Engineer: The target is ketosteroid isomerase from Actinomycetes: MTTPLQTLSSYNDALAAGDMDAFVALLAPEIVWHQPGSHPLSGDHTGPGAVLDLLGGFMTASAGTFQVRPTDAPRVNGDLVALPVEFSGAREGRADLAMAGTDLFRISGGLIREVWLFSADQDVENAFWA

The starting binder is this nanobody: QVQLQESGGGLEQPGGSLRLSCATSGVISGIYIIGWYRQAPGKQRELVATFGGFTRTDYADFVEGRFTISRDNAKNTVYLQMNGLRPEDTAVYYCHAGKGSIGSREYEEYWGQGTQVTVSS

Predicted starting complex, target first:
Amino acid sequence: MTTPLQTLSSYNDALAAGDMDAFVALLAPEIVWHQPGSHPLSGDHTGPGAVLDLLGGFMTASAGTFQVRPTDAPRVNGDLVALPVEFSGAREGRADLAMAGTDLFRISGGLIREVWLFSADQDVENAFWA
Amino acid sequence: QVQLQESGGGLEQPGGSLRLSCATSGVISGIYIIGWYRQAPGKQRELVATFGGFTRTDYADFVEGRFTISRDNAKNTVYLQMNGLRPEDTAVYYCHAGKGSIGSREYEEYWGQGTQVTVSS
């Protein structure tokens, strides 16, 4: 029986390794990924393919510099896990992004079923990804 | 290390078609973007088409719907179907891959050796 924290640990390991097959295997087929704000990649991304496309979009726009790193231990409430993060990236002609956020995961049955991202300064993030 | 091997170039008539292939090998984990650039004599290398993520594709404006990028993940191969070829499409076409991870700052670019496409005038 895989716990939400074990699933999150595998998720973080896959991202750190760039192992997108392992990453996708942790996503429920019905996953919804809620990207905040009003930039071109904002909105709801449904299904593992759409989530990969979202991450690919951030990597392409940032010329490979986009990062997300945990900054503290996750907090658990049942199937919900809140993970403090810092996300960062660089784009030509723009100030570098380095921003605190929170990633909220709904995890059950060893699969991530829903994700909400929260950004410390949504206006700055919107401008960075515009 | 990632290795990229292009094939499928050649000589064509205007309006003709070619399909370019890019086989990838080596440590391919972490490739977030793969696609095609071209370089005509005396010009800078320019983007033609890319895959990012799973289904996301982007095309340069000059493609005008004539080229289609596709891939076969079982063969680790990316294709560029080029239809409606024009003399201005004459160039060396390069496969390109960007590799990195969201959990680290490493980002690397890989290029193939190129394949020549020549469209007669």

Where does it sit?

Analyst: On a patch of helices, loops and a short strand. The target's Leu15, Leu55, Met59, Phe66 and Val68 form a hydrophobic surface that receives Ile102 from the binder's CDR3 loop. CDR1 lies against the target's Gly18, Met59 and Thr60, while CDR2 gathers around its acidic Asp53. Numbering runs sequentially along each chain and follows no antibody scheme.

The structures are modelled and the binding effects predicted from them, so nothing here is measured. Each candidate is compared with the reference, the best design so far.

Engineer: Could I33L in CDR1 boost binding to the target?

Analyst: No, predicted binding stays about level. The binder's Ile33 rests against the target's Thr60, and leucine does the same. The two are equally large and similarly hydrophobic, which probably makes them interchangeable here. The starting design remains the reference.

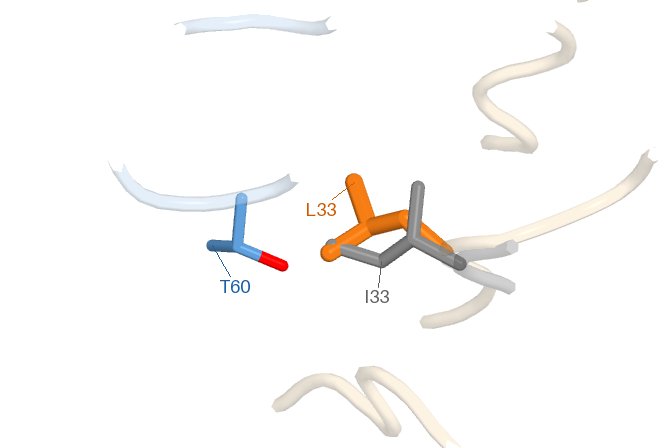
I33L beside the target's Thr60, with the old side chain gray, the new one orange and the target blue. Only one of the repeated predictions is pictured each time, with dashes for its possible hydrogen bonds; the discussion ignores those that don't recur across predictions.

Engineer: Tell me what I33Q, S101L and R105S together do to affinity.

Analyst: They lower predicted affinity sharply. In the reference, the binder's Ile33 and Arg105 lean on the target's Thr60 and Gln67, and its Ser101 hydrogen-bonds to the backbone of target Ala16. The candidate has no reliable pose, so its contacts are unknown, and this result alone cannot divide the blame.

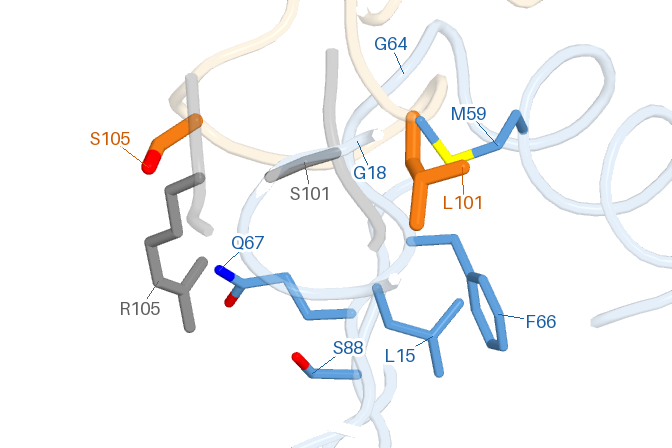
S101L and R105S laid onto the reference pose, near target residues including Leu15, Met59 and Gln67.

Engineer: And S101L alone: good idea or bad idea for binding?

Analyst: Bad idea; predicted binding drops steeply, with no convincing placement of the binder. Leucine lacks the hydroxyl that reaches the target's Ala16 backbone, and its bulk may crowd CDR3. This substitution could account for the previous loss, though that doesn't clear the other two.

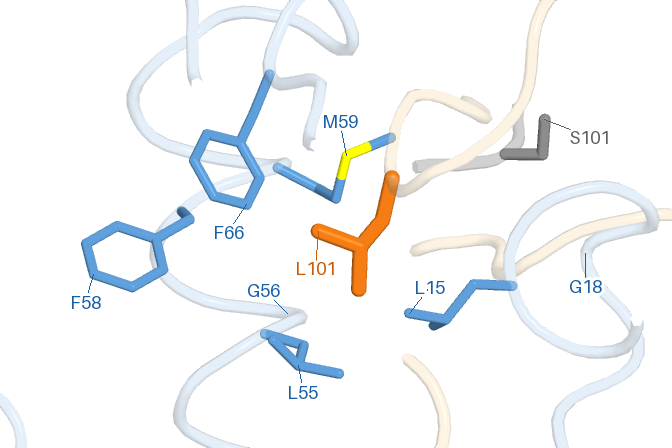
S101L laid onto the reference pose, among target residues including Leu15, Gly18, Met59 and Phe66.

Engineer: Were the binder to carry S104P in CDR3, how would it fare?

Analyst: It is expected to fare far worse than the reference. The backbone of the binder's Ser104 hydrogen-bonds to the target's Gln67, and with proline no dependable pose emerges. Proline removes the amide hydrogen and restricts the backbone, though simply losing a small polar residue may be what matters.

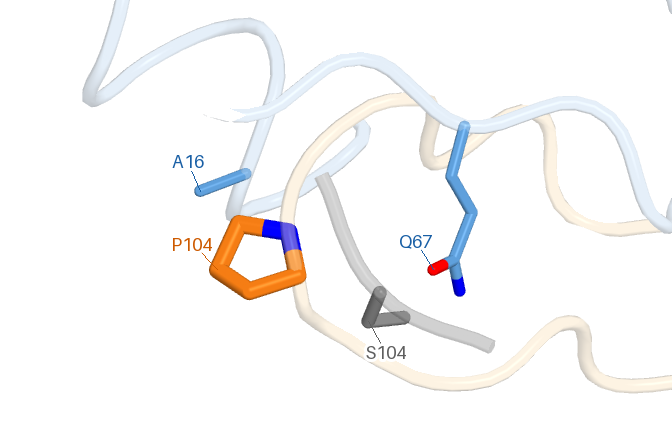
S104P with the target's Ala16 and Gln67.

Engineer: If a candidate with Y32H, T55D and R105M were made, would it lose grip?

Analyst: Yes, its grip is predicted to loosen. In the reference, binder Tyr32 touches target Met59, binder Thr55 hydrogen-bonds to target Asp53, and binder Arg105 meets target Gln67. An aspartate beside Asp53 could repel it, but the new pose is uncertain and no substitution is isolated.

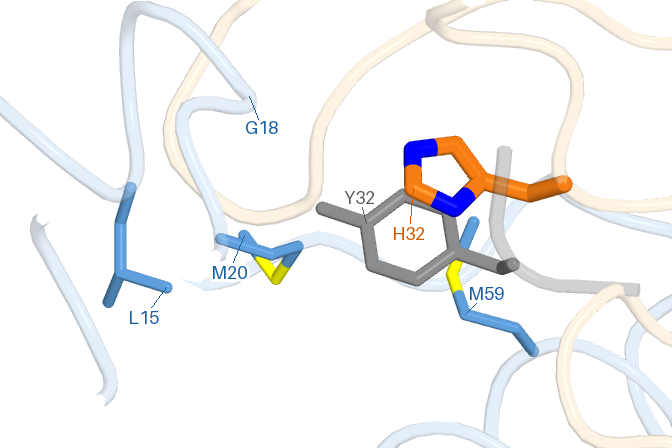
Y32H with the target's Leu15, Gly18, Met20 and Met59.

Engineer: Does combining G30K, Y32E and R105W impair binding?

Analyst: Yes, predicted binding is badly impaired, and the new contacts can't be trusted. The binder's Gly30 normally shares a backbone hydrogen bond with the target's Gly18. Lysine may strain that turn, glutamate puts charge where tyrosine met the target's nonpolar Met59, and tryptophan adds bulk near its Gln67. Any of these could contribute.

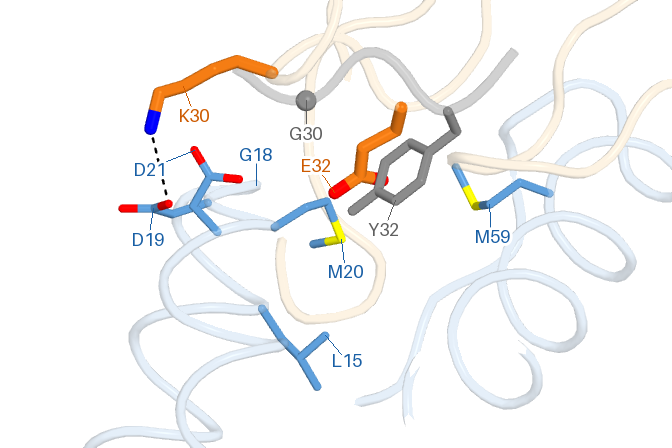
Y32E and G30K near target residues including Gly18, Asp19, Met20 and Met59.

Engineer: Could I102Q strengthen binding?

Analyst: No, it is predicted to weaken binding greatly. The binder's Ile102 nestles among the target's Leu15, Leu55, Met59, Phe66, Gln67 and Val68, with a backbone hydrogen bond to Val68. Glutamine yields no settled pose. Presumably its amide would give up water without finding polar partners on this greasy surface.

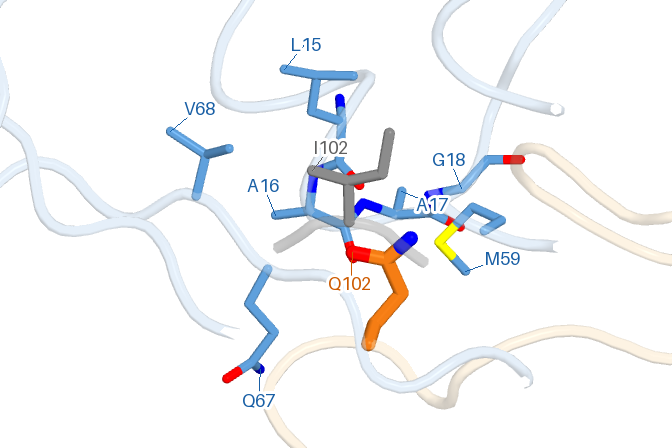
I102Q laid onto the reference pose, near target residues including Leu15, Met59 and Val68.

Engineer: What does S104R do to affinity?

Analyst: It is predicted to lower it a great deal. The backbone bond to the target's Gln67 can't be confirmed, because the pose is unreliable. Arginine keeps the amide hydrogen that proline lacks, yet both fare badly, suggesting that this bend of CDR3 needs serine's compact shape.

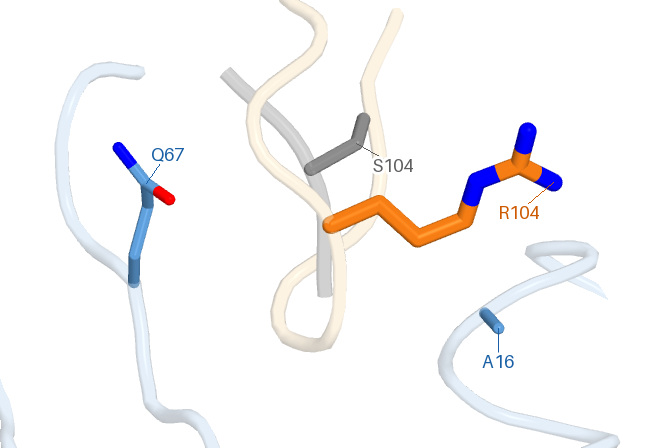
S104R with the target's Ala16 and Gln67.

Engineer: Y32W in CDR1: good idea or bad idea?

Analyst: Good idea; predicted affinity rises. Tyrosine rests only on the target's Met59, whereas tryptophan also reaches its Met20, Leu52, Leu55 and Gly56. The larger ring seems to cover hydrophobic surface that tyrosine leaves open. CDR3 gains contacts too, including a backbone hydrogen bond between binder Ile102 and target Leu15. This candidate becomes the reference.

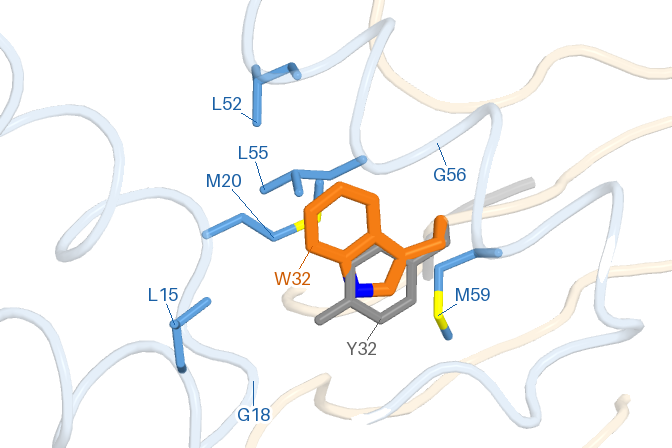
Y32W among target residues including Met20, Leu52, Leu55, Gly56 and Met59.

Engineer: How would that binder fare with G53Y, S104T and R105N?

Analyst: Far worse than the reference, by the prediction. The binder's Gly53 just grazes the target's Leu52, Asp53 and Gly56, so a tyrosine may not fit. The candidate also alters the sensitive Ser104 and its neighbor Arg105, both beside the target's Gln67. Without a credible pose, the cause stays open.

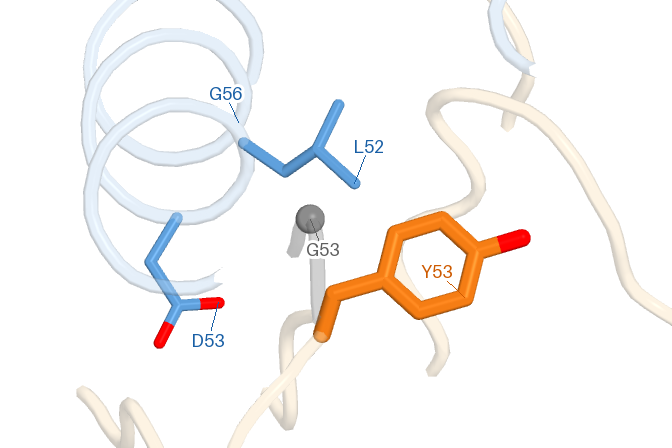
G53Y with the target's Leu52, Asp53 and Gly56.

Engineer: Would a candidate with D58L, S104Q and Y107V lose its hold?

Analyst: Yes, its hold is expected to weaken greatly, and its placement is unclear. Valine may fall short of the target's Met59 and Gly64, which the binder's Tyr107 covers. Binder Asp58 only brushes target Thr60, while replacing Ser104 has already proved costly in the predictions. These effects can't be separated.

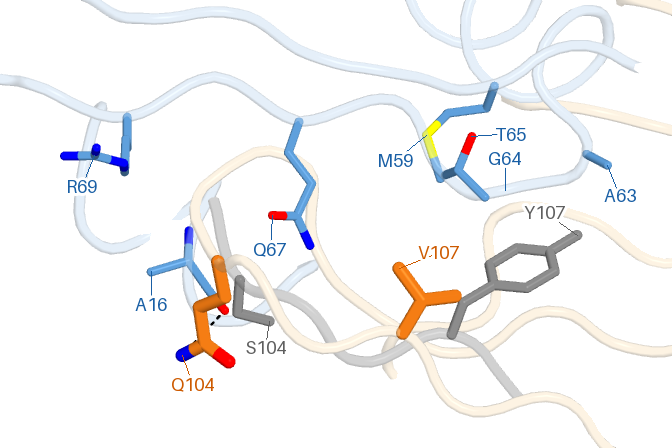
Y107V and S104Q near target residues including Met59, Gly64 and Gln67.

Engineer: Does T55R in CDR2 impair binding?

Analyst: Yes, severely, according to the prediction. Arginine might seem a natural partner for the target's Asp53, but the binder's Thr55 already hydrogen-bonds to it through both side chain and backbone. Arginine gives no trustworthy pose, so a short, well-placed hydroxyl probably matters more here than opposite charge.

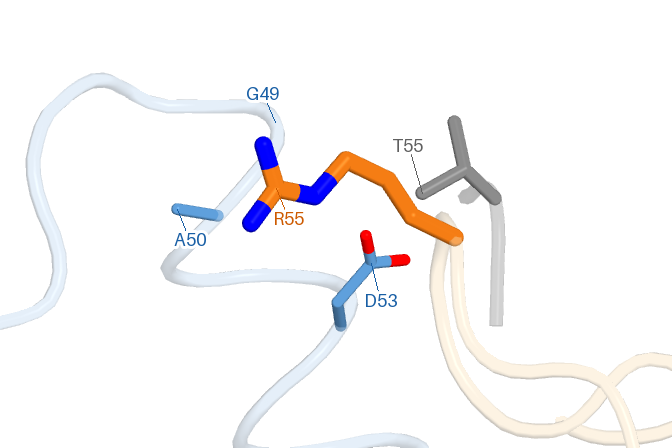
T55R laid onto the reference pose, with the target's Gly49, Ala50 and Asp53.

Engineer: Could S101L boost binding now that the binder has Trp32?

Analyst: No, predicted binding again falls sharply. In this reference, the binder's Ser101 lies against the target's Ala16 and hydrogen-bonds to both Ala16 and Gln67. Leucine leaves the pose unresolved. The same result in two backgrounds suggests a local need for a small polar side chain.

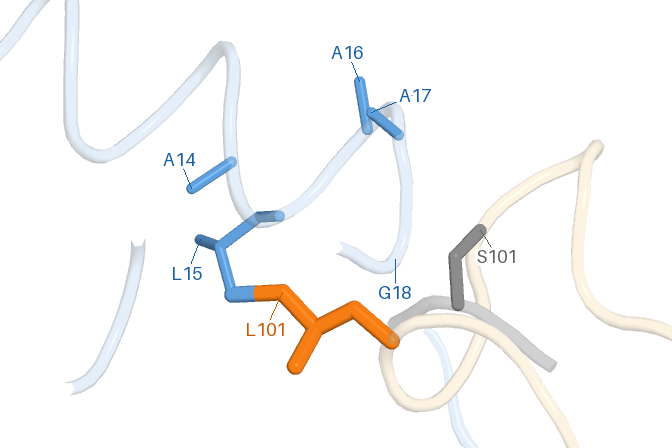
S101L beside the target's stretch from Ala14 to Gly18.

Engineer: Tell me what F54R, I102P and Y107H do to affinity.

Analyst: They raise predicted affinity greatly, and all three enter the reference. The binder's Phe54 touched the target's Gly49 and Leu52; arginine keeps Leu52, adds Met20 and forms a salt bridge with Asp21. Binder Pro102 holds the target's Leu15, Met59 and Phe66 and retains the backbone bond to Val68. Unlike glutamine, it is nonpolar, and it may stiffen the loop. Binder His107 stays on target Gly64 but leaves Met59.

Elsewhere, the binder's Trp32 gains a hydrogen bond to the target's Gly18 backbone, while binder Gly30, Thr55 and Ser101 give up hydrogen bonds. The salt bridge is a plausible contributor, but no single substitution can take the credit.

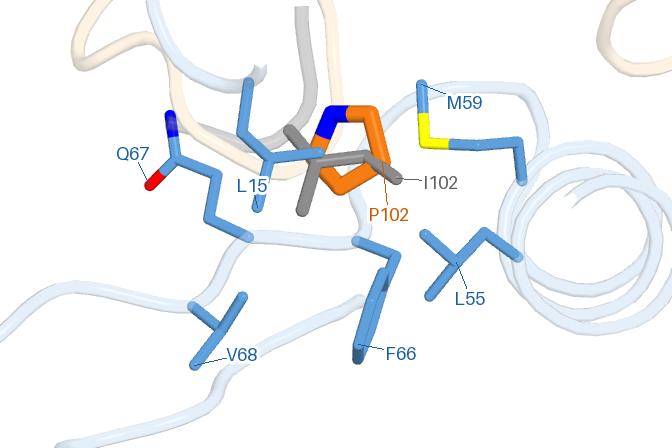
I102P with the target's Leu15, Leu55, Met59, Phe66, Gln67 and Val68.

Engineer: Were the binder to carry W32Y, R54F and G100A, how would it compare?

Analyst: It is predicted to do far worse than the reference. Back at tyrosine, binder position 32 makes no lasting contact. Phe54 recovers its old contacts with the target's Gly49 and Asp53 but forfeits the Asp21 salt bridge. Binder Ala100, like glycine, only skims target Met59. The contacts point toward the two reversions, although an effect of alanine on loop shape can't be excluded.

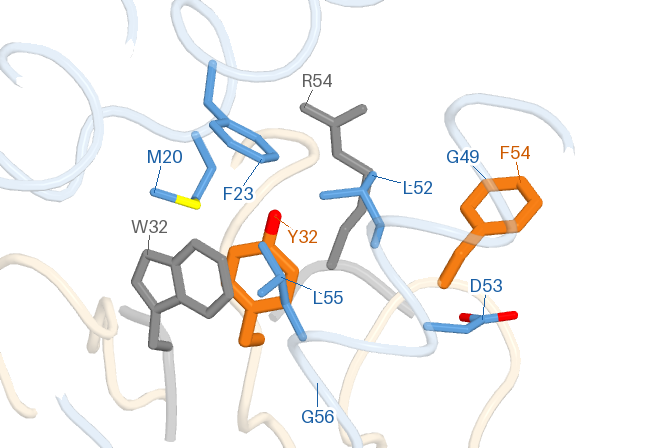
W32Y and R54F near target residues including Met20, Gly49, Leu52 and Asp53.

Engineer: With I28T, I33L and R105N, would the binder lose grip?

Analyst: No, its grip is predicted to tighten, and all three are carried forward. Binder position 28 makes no steady contact either way. Leu33 keeps the target's Met59 and Thr60 and trades Gly64 for Ala63. Binder Asn105 loses a backbone bond to the target's Gln67 but removes a positive charge near its Arg69. Relieved repulsion is a reasonable guess, since I33L alone was neutral, though that was in a different background.

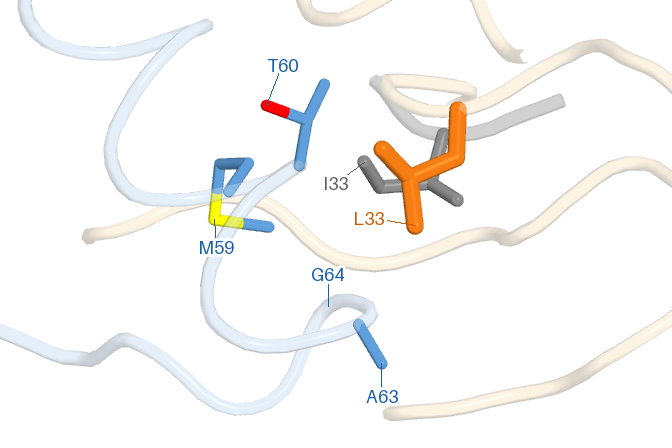
I33L with the target's Met59, Thr60, Ala63 and Gly64.

Engineer: Do S29H, D58N and G103S impair binding?

Analyst: Yes, predicted binding is impaired. Binder His29 now touches target Asp19, and Asn58 keeps the contact with target Thr60. Where glycine hardly made contact, binder Ser103 meets the target's Leu15 and hydrogen-bonds to its Val68 backbone. The binder's Arg56 gains a hydrogen bond to target Asp53, while His107 loses its bond to target Gly64. These changes, mostly gains, don't explain the decline.

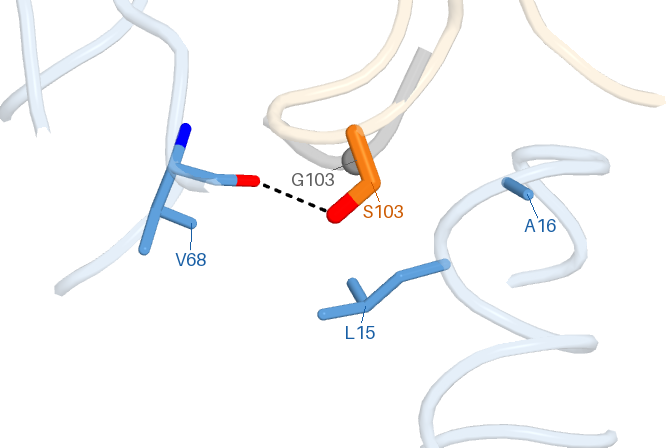
G103S with the target's Leu15, Ala16 and Val68.

Engineer: Could R54D improve binding?

Analyst: No, predicted binding weakens greatly. The salt bridge to the target's Asp21 disappears, and the new aspartate sits near its Asp53, where repulsion probably outweighs a backbone hydrogen bond. The pose shifts: the binder's Trp32 lets go of the target's Gly18 and Met20, while binder Ile31 moves onto target Met20, Leu55 and Met59. The reference stands.

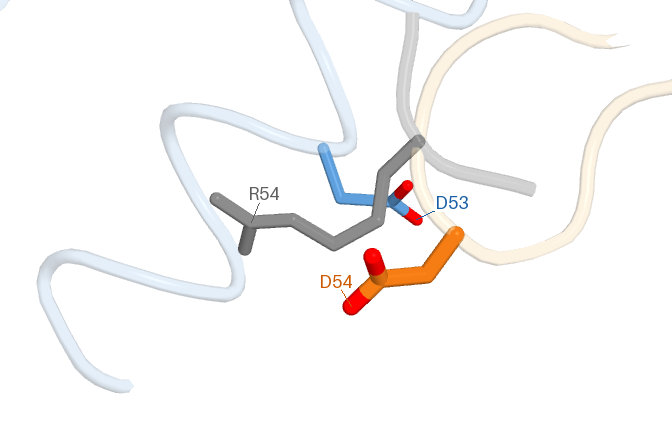
R54D beside the target's Asp53, with the old binder laid onto the new pose.

Engineer: Which design comes out best overall?

Analyst: The one carrying I28T, Y32W, I33L, F54R, I102P, R105N and Y107H. It is predicted to bind far better than the start, with a confidently modelled interface. Its sequence is: QVQLQESGGGLEQPGGSLRLSCATSGVTSGIWLIGWYRQAPGKQRELVATFGGRTRTDYADFVEGRFTISRDNAKNTVYLQMNGLRPEDTAVYYCHAGKGSPGSNEHEEYWGQGTQVTVSS

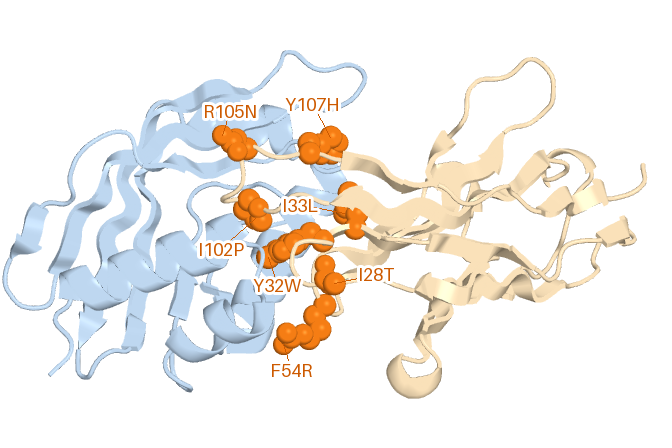
The whole final complex, with the target pale blue, the binder pale orange and side chains that differ from the start as orange spheres.

Engineer: So what does this target want from a binder?

Analyst: The predictions favor a hydrophobic center with matched charges around it. Binder position 32 suits a large aromatic spanning the target's Met20, Leu52, Leu55 and Met59, and tryptophan there is the only gain traced to a single substitution. Position 102 needs a nonpolar residue, proline in the best design, against the target's Leu15 and Phe66. Position 33 accepts leucine or isoleucine.

At the rim, they favor the binder's Arg54 pairing with target Asp21, Thr55 bonding to target Asp53, His107 against target Gly64, and perhaps a neutral residue at 105 near target Arg69. They also favor keeping the small serines at 101 and 104. They argue against bulk at either serine, proline at 104, a polar amide at 102, arginine at 55 and negative charge at 54.